# Designing a nanobody against a secreted protein

The target, a secreted protein: MTEDGVPGVGVAVHDSGSGRVGLVASHRSPHVLLRPLDGGREWEADPGHLRPLSRAEFLSAQLAEVNARSRHPRPC

The starting nanobody, numbered sequentially along its chain: QVQLQESGGGLVQAGDSLRLSCTTSGSSISNYDMGWFRQAPGEEREFGASIFWDGEIEYADSVKGRFTISRDNAKNTVYLQMNSLKAEDTAVYYCAAIPASRRYSGLPKFYWGQGTQVTVSS

Structure prediction before any mutation:
């Protein structure tokens, strides 16, 4: 978390605006740029919609991605 | 780099205990968050337990109170003590290592072992 309560770069978050989990890639006021776990395109999010994940929650999100890739394999 | 070898699986009766071991080579386990995951036939891999680089531990609700994860950094080994086993615990159990990070500048990669079969008969 930064001084403004906005999750810092590299923090895993849930974005209630999109319903997605991602990593904070950068702060681009007034938005935050998030990186998806599936390796797709980054998206802009409202910092007020972000909730930091616990380590356990992030682990679960990563496992869900591992399971999804097992159904639709991609090059690493 | 890091390579994982599980052992200790087998066939046991409901109510029995079993201890799994996961030995790591190529790197120290102190550099990783470590976890045990399981996959029953026809199902996706599911989280069981984790022990983070700083010693914090998490369990899936389905195993809380019955399973205990621990590690021995000197032996580069992570353990899963499984007590009060049930038929629904039957699965291949996988050890995983995830590079430890307080901030995720990139997407961390799971390093998996080959798995060890645990079968619990009623």
């Amino acid at each position: 978390m930064t001084e403004d309560g906005v999750p810092g770069v590299g923090v895993a978050v849930h974005d209630s605006g999109s319903g997605r989990v991602g990593l904070v890639a950068s702060h681009r006021s007034p938005h935050v740029l998030l990186r998806p776990l599936d390796g797709g395109r980054e998206w802009e999010a409202d910092p007020g919609h972000l909730r930091p994940l616990s380590r356990a929650e992030f682990l679960s999100a990563q496992l869900a991605e591992v399971n999804a890739r097992s159904r639709h394999p991609r090059p690493c | 780099q890091v390579q994982l070898q599980e052992s200790g699986g087998g066939l046991v009766q409901a109510g029995d205990s079993l201890r799994l071991s996961c030995t790591t080579s190529g790197s120290s386990i102190s550099n990783y968050d470590m976890g045990w995951f399981r996959q029953a036939p026809g199902e996706e891999r599911e989280f069981g337990a984790s022990i983070f680089w700083d010693g914090e531990i998490e369990y899936a609700d389905s195993v809380k109170g019955r399973f205990t994860i621990s590690r021995d950094n000197a032996k580069n080994t992570v353990y899963l003590q499984m007590n009060s086993l049930k038929a629904e615990d039957t699965a291949v159990y996988y050890c995983a290592a995830i590079p430890a990070s307080r901030r995720y500048s990139g997407l961390p990669k799971f390093y998996w072992g080959q798995g060890t079969q645990v079968t619990v008969s009623s």

All structures and outcomes here come from a structure prediction model, and real binding may differ.

## CDR2 and the middle of CDR3

The first variant changed the nanobody's Asp54 to Tyr and Tyr104 to Trp. Asp54, in CDR2, had formed a salt bridge with the target's Arg55, while Tyr104, in CDR3, grazed the target's Gly10 and Leu23. The pair was computed to be unfavorable, and the model could not place the nanobody reliably. Losing the charge pair may have mattered, as may the bulkier ring at 104.

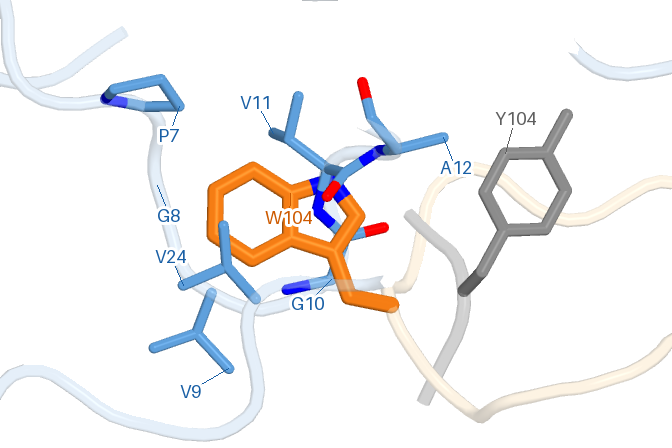
Tyr104 to Trp, laid onto the earlier pose near target residues Val9, Gly10 and Ala12, with the old side chain gray, the new one orange and the target blue. Throughout, dashed lines are the polar contacts of just the one model drawn; the text goes by what most predictions agree on, which may be fewer bonds.

Next came Phe52 to Arg and Tyr104 to Leu. In the incumbent, still the starting design, CDR2's Phe52 lay against the target's Arg55. This variant was a far poorer predicted binder, with an uncertain pose. A positive charge beside Arg55 could repel it, though the lost ring at 104 may share the blame.

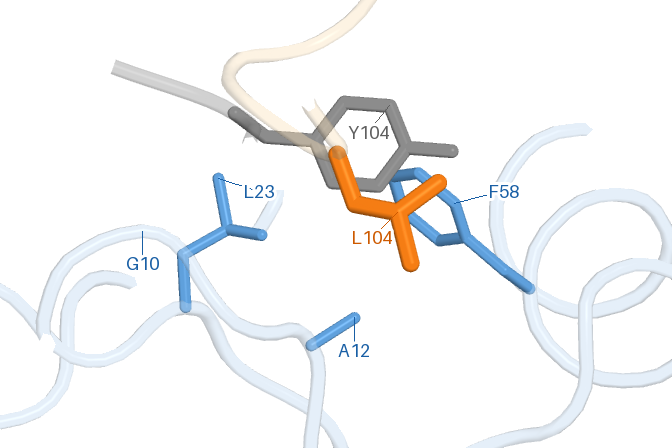
Tyr104 to Leu, with the target's Gly10, Ala12, Leu23 and Phe58.

Tyr104 to Asn was paired with Phe110 to Val, replacing a CDR3 ring that rested on the target's Leu59 and Gln62. The variant underperformed in silico and found no dependable pose. Both mutations shrank aromatic side chains, plausibly leaving less surface to bury.

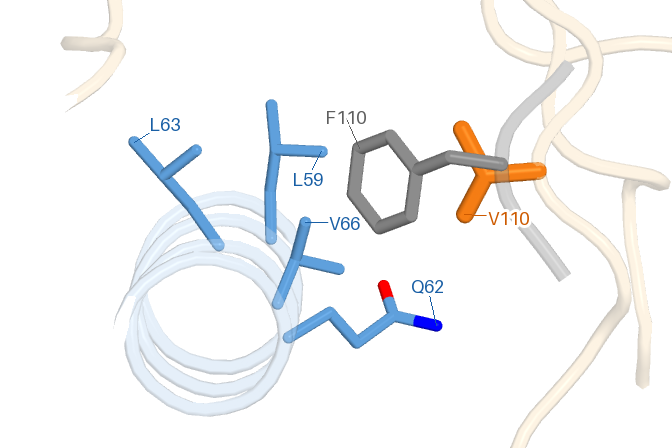
Phe110 to Val, facing the target's Leu59, Gln62, Leu63 and Val66.

Phe52 to Gly and Glu56 to Phe altered two CDR2 neighbors of the target's Arg55; Glu56 had both leaned on it and formed a salt bridge. By the model, the result was less likely to bind, and its placement was unclear. A ring at 56 apparently could not make up for the ring and charge removed.

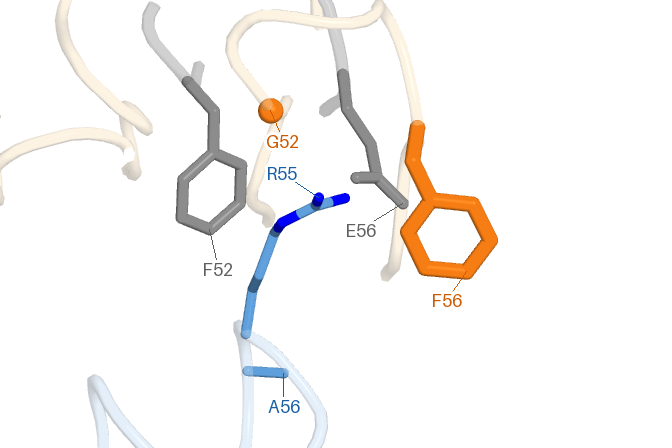
Phe52 to Gly and Glu56 to Phe, beside the target's Arg55 and Ala56.

Ser28 to Thr, at a CDR1 position without lasting target contact, came with Arg103 to Val. CDR3's Arg103 had hydrogen-bonded to the target's Val9 backbone and lain against Gly10. The variant performed about the same in silico, so the incumbent stayed. Val103 kept the Gly10 contact without the hydrogen bond, suggesting that bond was dispensable. Framework Phe37 also lost touch with the target's Leu59.

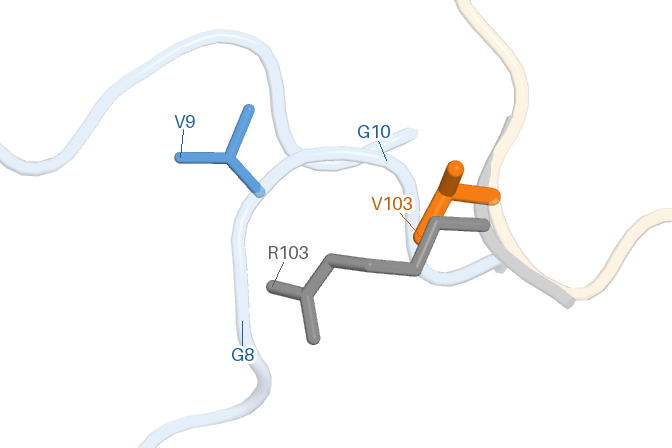
Arg103 to Val, near the target's Gly8, Val9 and Gly10.

Asp54 to Arg reversed a charge facing the target's Arg55, while Ser105 to Val changed a CDR3 residue with a backbone hydrogen bond to the target's Arg35. The combination was expected to reduce affinity and gave no trustworthy pose. Repulsion from Arg55 is a plausible cause, although the valine was not tested alone.

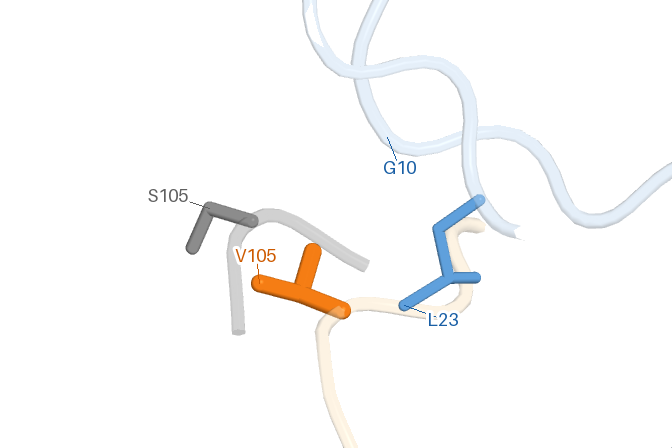
Ser105 to Val, with the target's Gly10 and Leu23.

## CDR3 and the surface around the target's Leu59

Ser28 to Thr returned with Lys109 to Leu in CDR3; neither original residue held a consistent target contact. Predicted binding was essentially unchanged, and neither mutation was kept. Leu109 reached the target's Gln62 and Glu65, and Phe110 added Leu63, but Ser105 lost its hydrogen bond to the target's Arg35. The gains and the loss may have canceled.

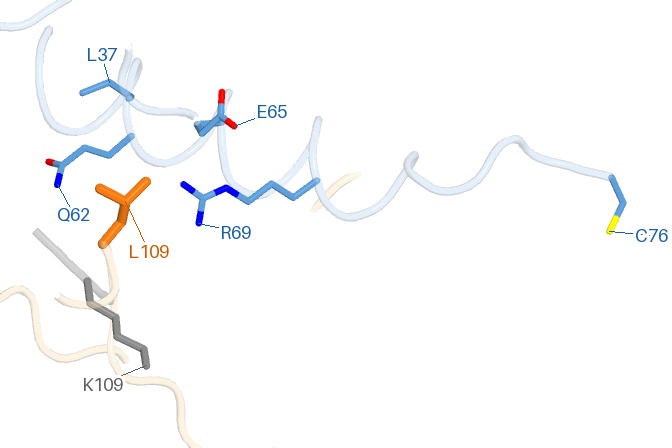
Lys109 to Leu, near the target's Gln62, Glu65 and Arg69.

Phe52 to Glu and Arg103 to Met replaced the ring against the target's Arg55 and the hydrogen-bond donor to its Val9. This was a poorer predicted binder, with no settled pose. Since valine had been tolerated at 103, suspicion fell more on 52, where an opposite charge may be no substitute for a flat ring.

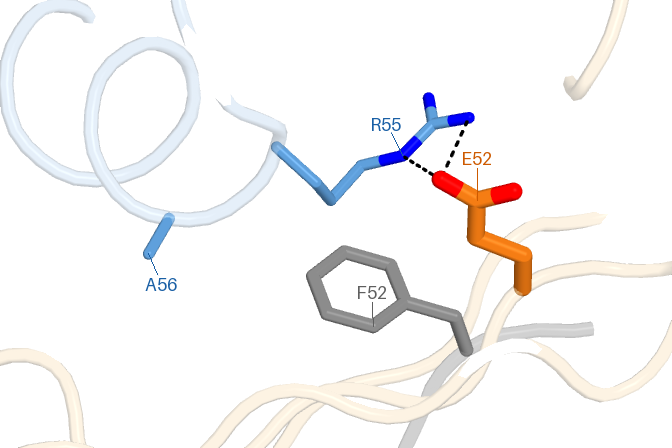
Phe52 to Glu, beside the target's Arg55 and Ala56.

Ser50 to Glu, at a CDR2 position that brushed the target's Leu59, was combined with Arg103 to Pro, beside the target's Val9 and Gly10. The model judged binding less likely and left the pose in doubt. A charge next to leucine could be costly to bury, and proline could have distorted CDR3.

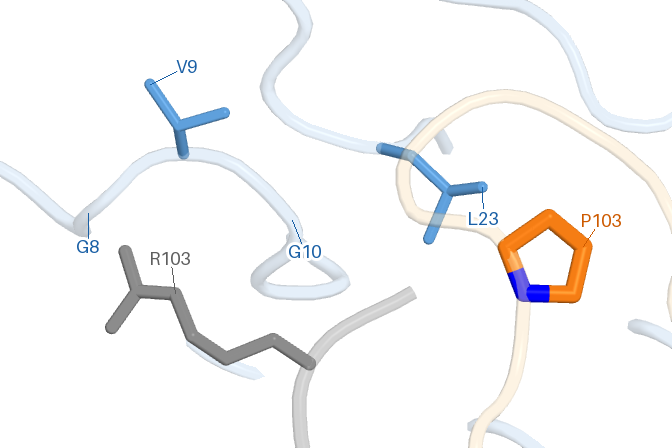
Arg103 to Pro, laid onto the earlier pose near the target's Val9, Gly10 and Leu23.

Arg103 to Lys and Phe110 to Ile preserved the charge near the target's Val9 and the hydrophobicity against its Leu59. These mutations were computed to be unfavorable, and no reliable complex emerged. Perhaps a branched side chain could not cover the helix as the ring had.

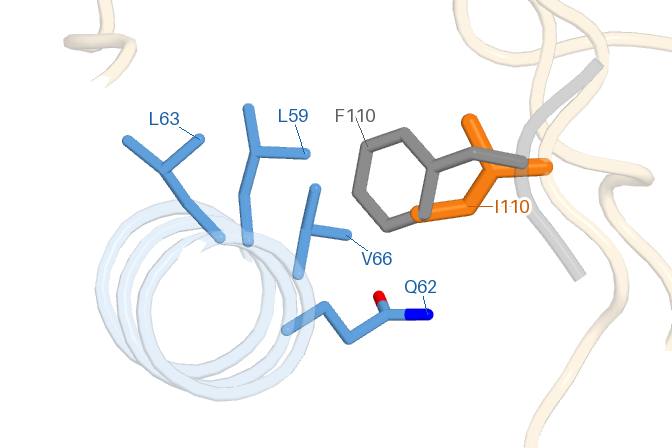
Phe110 to Ile, facing the target's Leu59, Gln62, Leu63 and Val66.

Leu107 to Glu and Phe110 to His followed. CDR3's Leu107 had nestled against the target's Leu23 and Leu37, and Phe110 against its Leu59 and Gln62. The variant underperformed in silico, without a convincing pose. Both mutations brought polar groups to leucine-rich surfaces, probably a poor match.

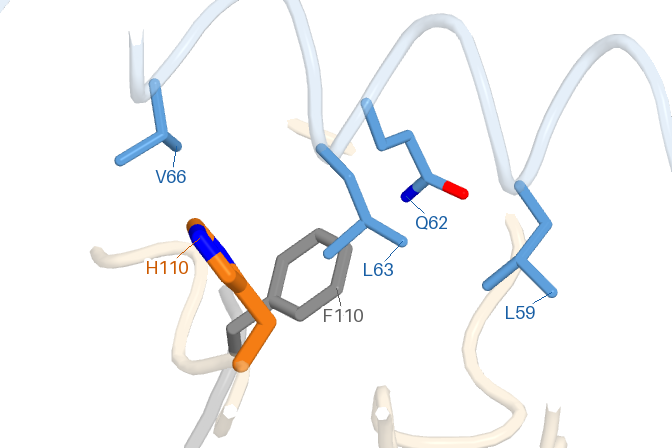
Phe110 to His, with the target's Leu59, Gln62, Leu63 and Val66.

Asp54 to Arg appeared again, now with Arg103 to Tyr, changing the partners of the target's Arg55 and Val9. Affinity was expected to fall, and the docking was uncertain. Both variants carrying Arg54 had now lost ground, consistent with repulsion from Arg55.

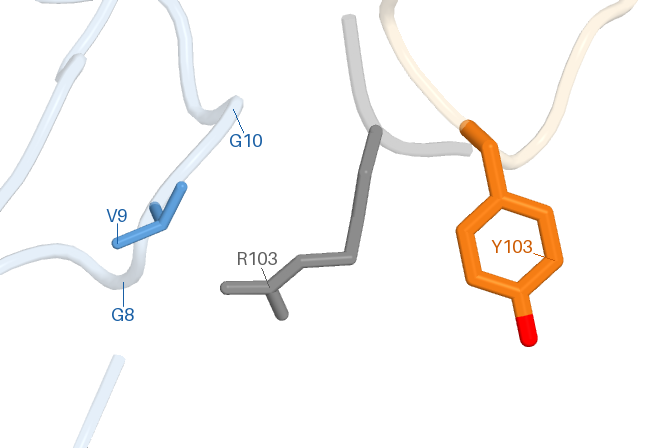
Arg103 to Tyr, laid onto the earlier pose by the target's Gly8, Val9 and Gly10.

Arg103 to Asn shortened the side chain by the target's Val9, and Phe110 to Tyr added a hydroxyl to the ring on its Leu59. The pair made a poorer predicted binder that the model could not position securely. Even a hydroxyl may be unwelcome at 110, though Asn103 could equally be responsible.

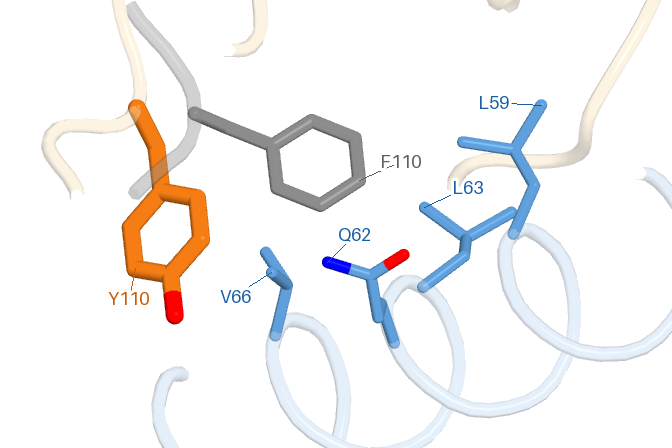
Phe110 to Tyr, laid onto the earlier pose near the target's Leu59, Gln62, Leu63 and Val66.

## The loops at the target's Arg55, Arg35 and Gln62

Phe52 to Glu was then joined by Tyr104 to Ser, removing the rings by the target's Arg55 and Leu23. The variant was far less likely to bind, by the model, and its pose was unresolved. Both variants lacking both rings had fared especially badly, suggesting that the two losses compounded.

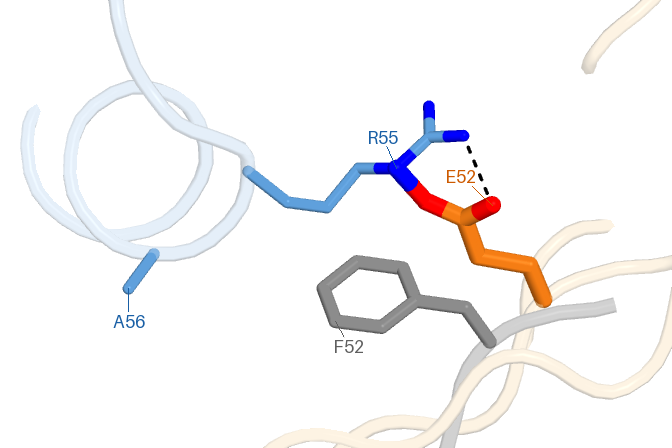
Phe52 to Glu, next to the target's Arg55 and Ala56.

Glu56 to Asp shortened an acid paired with the target's Arg55, and Ser105 to Thr added a methyl group to the residue bonded to its Arg35. This variant outperformed the incumbent in silico and replaced it, carrying both mutations forward.

The pose shifted. Asp56 kept the salt bridge, while Thr105 had no persistent contact. The nanobody's Glu58 gained a hydrogen bond to the target's Ser54 and contact with Arg55. Framework Phe47 moved from the target's Leu59 to Ala56, and framework Glu44 and Arg45 released the target's Asn67. The shorter acid may have suited Arg55, but these mixed changes did not clearly explain the gain.

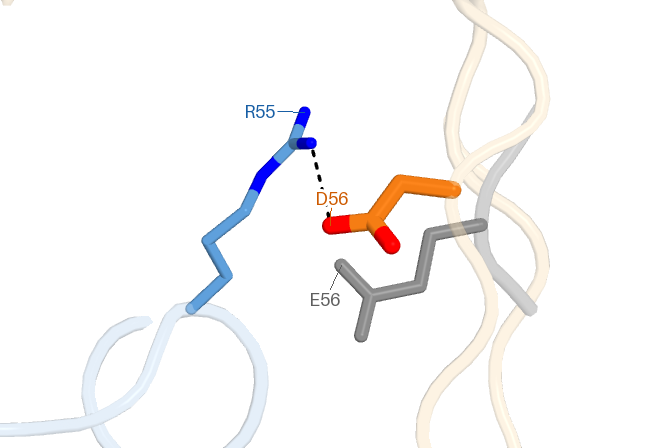
Glu56 to Asp, with the target's Arg55.

On that background, Ser28 to Thr in CDR1 was combined with Pro108 to Gln. CDR3's Pro108 had been resting against the target's Gln62. The pair was expected to enhance affinity greatly, and both mutations entered the new incumbent.

Gln108 stayed against Gln62 and hydrogen-bonded to it through both backbone and side chain. The framework contacts with the target's Asn67 and Leu59 returned, as did Thr105's bond to Arg35, while the recent contacts of Phe47 and Glu58 disappeared. Proline lacks a backbone NH, so replacing it plausibly let the loop anchor to the helix. Thr28 still made no regular contact, making Gln108 the likelier contributor, though it was never tested alone.

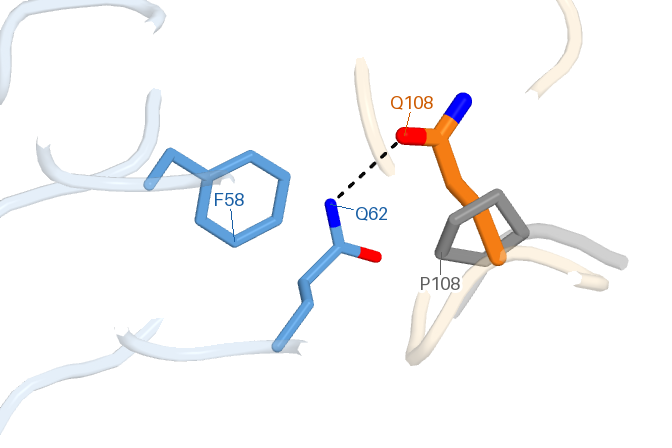
Pro108 to Gln, with the old binder laid onto the new pose beside the target's Phe58 and Gln62.

Thr105 to Ser and Gln108 to Ser trimmed the residues bonded to the target's Arg35 and Gln62. The result was a much poorer predicted binder. The hydrogen bonds survived at both positions, but Ser108 no longer lay snugly against Gln62. Hydrogen bonding alone therefore seemed insufficient; glutamine's length, threonine's methyl group or both may have mattered.

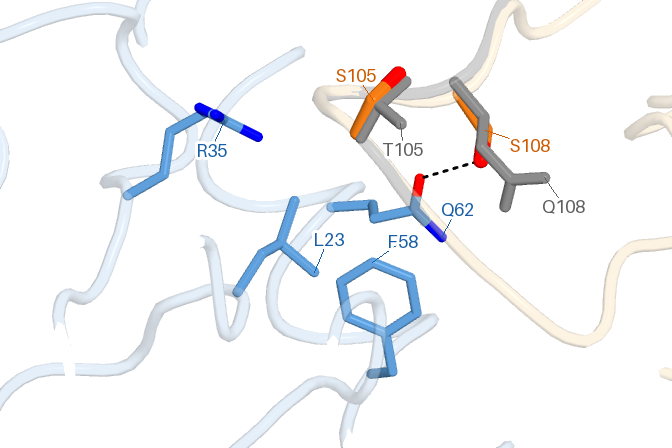
Thr105 to Ser and Gln108 to Ser, with the target's Leu23, Arg35, Phe58 and Gln62.

Phe52 to Ile and Asp54 to Ser changed the ring and one of the acids around the target's Arg55. They were computed to be unfavorable. Ile52 still touched Arg55, but Ser54 fell out of contact and Asp56 lost its salt bridge too. The nanobody's Asp33 picked one up instead, Phe47 slid from the target's Leu59 to Ala56, Glu58 bonded to the target's Ser54, and Phe110 left the target's Val66. The rearrangement apparently did not replace the original grip on Arg55.

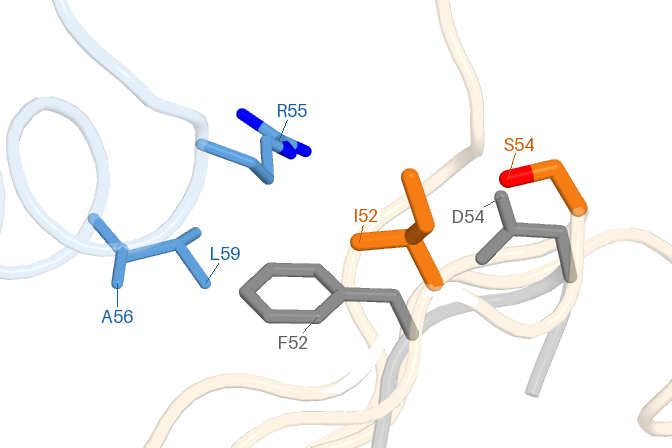
Phe52 to Ile and Asp54 to Ser, near the target's Arg55, Ala56 and Leu59.

Gly106 to Met and Leu107 to Glu altered adjacent CDR3 residues. Gly106 had skimmed the target's Leu23, Leu37 and Gln62, while Leu107 by now lay along its Gln62, Glu65 and Arg69. The variant underperformed badly in silico.

Met106 settled against Leu23 and Leu37, but Glu107 disengaged, and Tyr104 lost both its backbone hydrogen bond with the target's Gly10 and its contact with Leu23. New contacts from Arg45, Phe52 and Ile98 to the target's helix did not compensate, and Phe47 left Leu59. Methionine may have crowded the loop, and glutamate probably suited 107 poorly, as in the earlier variant.

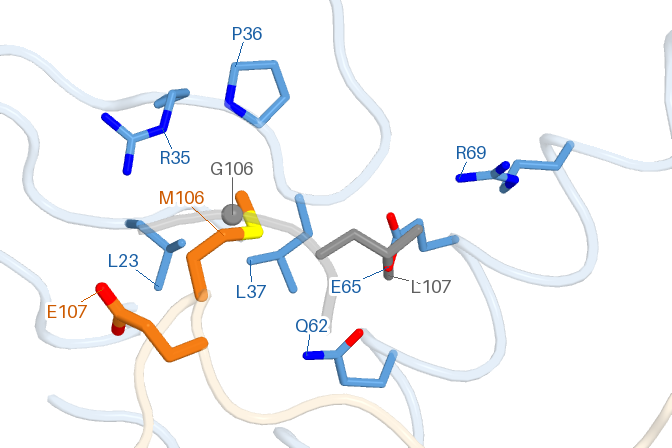
Gly106 to Met and Leu107 to Glu, with the target's Leu23, Leu37, Gln62, Glu65 and Arg69.

## What this target wants

The best design carried Ser28 to Thr, Glu56 to Asp, Ser105 to Thr and Pro108 to Gln. It was a far better predicted binder than the start, with a confidently modelled interface.

Its sequence: QVQLQESGGGLVQAGDSLRLSCTTSGSTISNYDMGWFRQAPGEEREFGASIFWDGDIEYADSVKGRFTISRDNAKNTVYLQMNSLKAEDTAVYYCAAIPASRRYTGLQKFYWGQGTQVTVSS

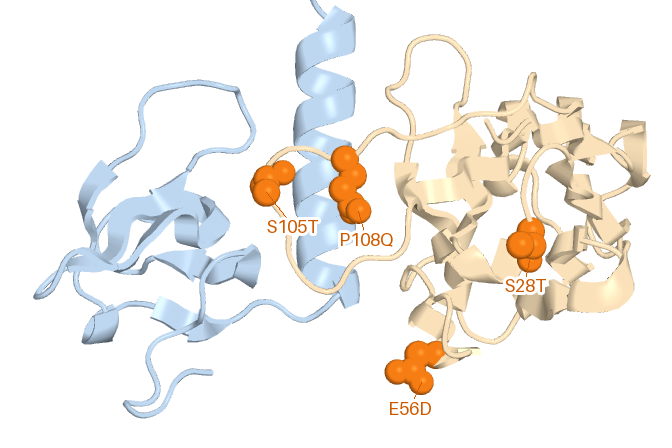
The whole final complex, with the target pale blue, the nanobody pale orange and the side chains that differ from the start as orange spheres.

Because mutations came in pairs, individual preferences remain inferences. Around the target's Arg55, the predictions favored a ring flanked by acids: Phe52, Asp54 and Asp56. On the helical face bearing Leu59, Leu63 and Val66, they favored hydrophobic cover from the nanobody's Phe37, Phe47, Ile98 and Phe110. Framework Glu44 and Arg45, never varied, held the target's Asn67, with Glu44 also pairing with Arg71.

In CDR3, the predictions favored Gln108, long and polar enough to both lie against and hydrogen-bond to the target's Gln62, with hydrophobic Leu107 beside it and small Gly106 before that. Tyr104 supplied a ring against the target's Leu23 and Phe58 and a backbone bond to Gly10, while Thr105 bonded to Arg35. Positions 28, 103 and 109 each tolerated at least one substitution.

The predictions argued against positive charge near the target's Arg55, against giving up Asp54 or replacing the aromatics at 52, 104 and 110, and against glutamate at 107. They also disfavored shrinking 105 and 108 together, even with their hydrogen bonds intact.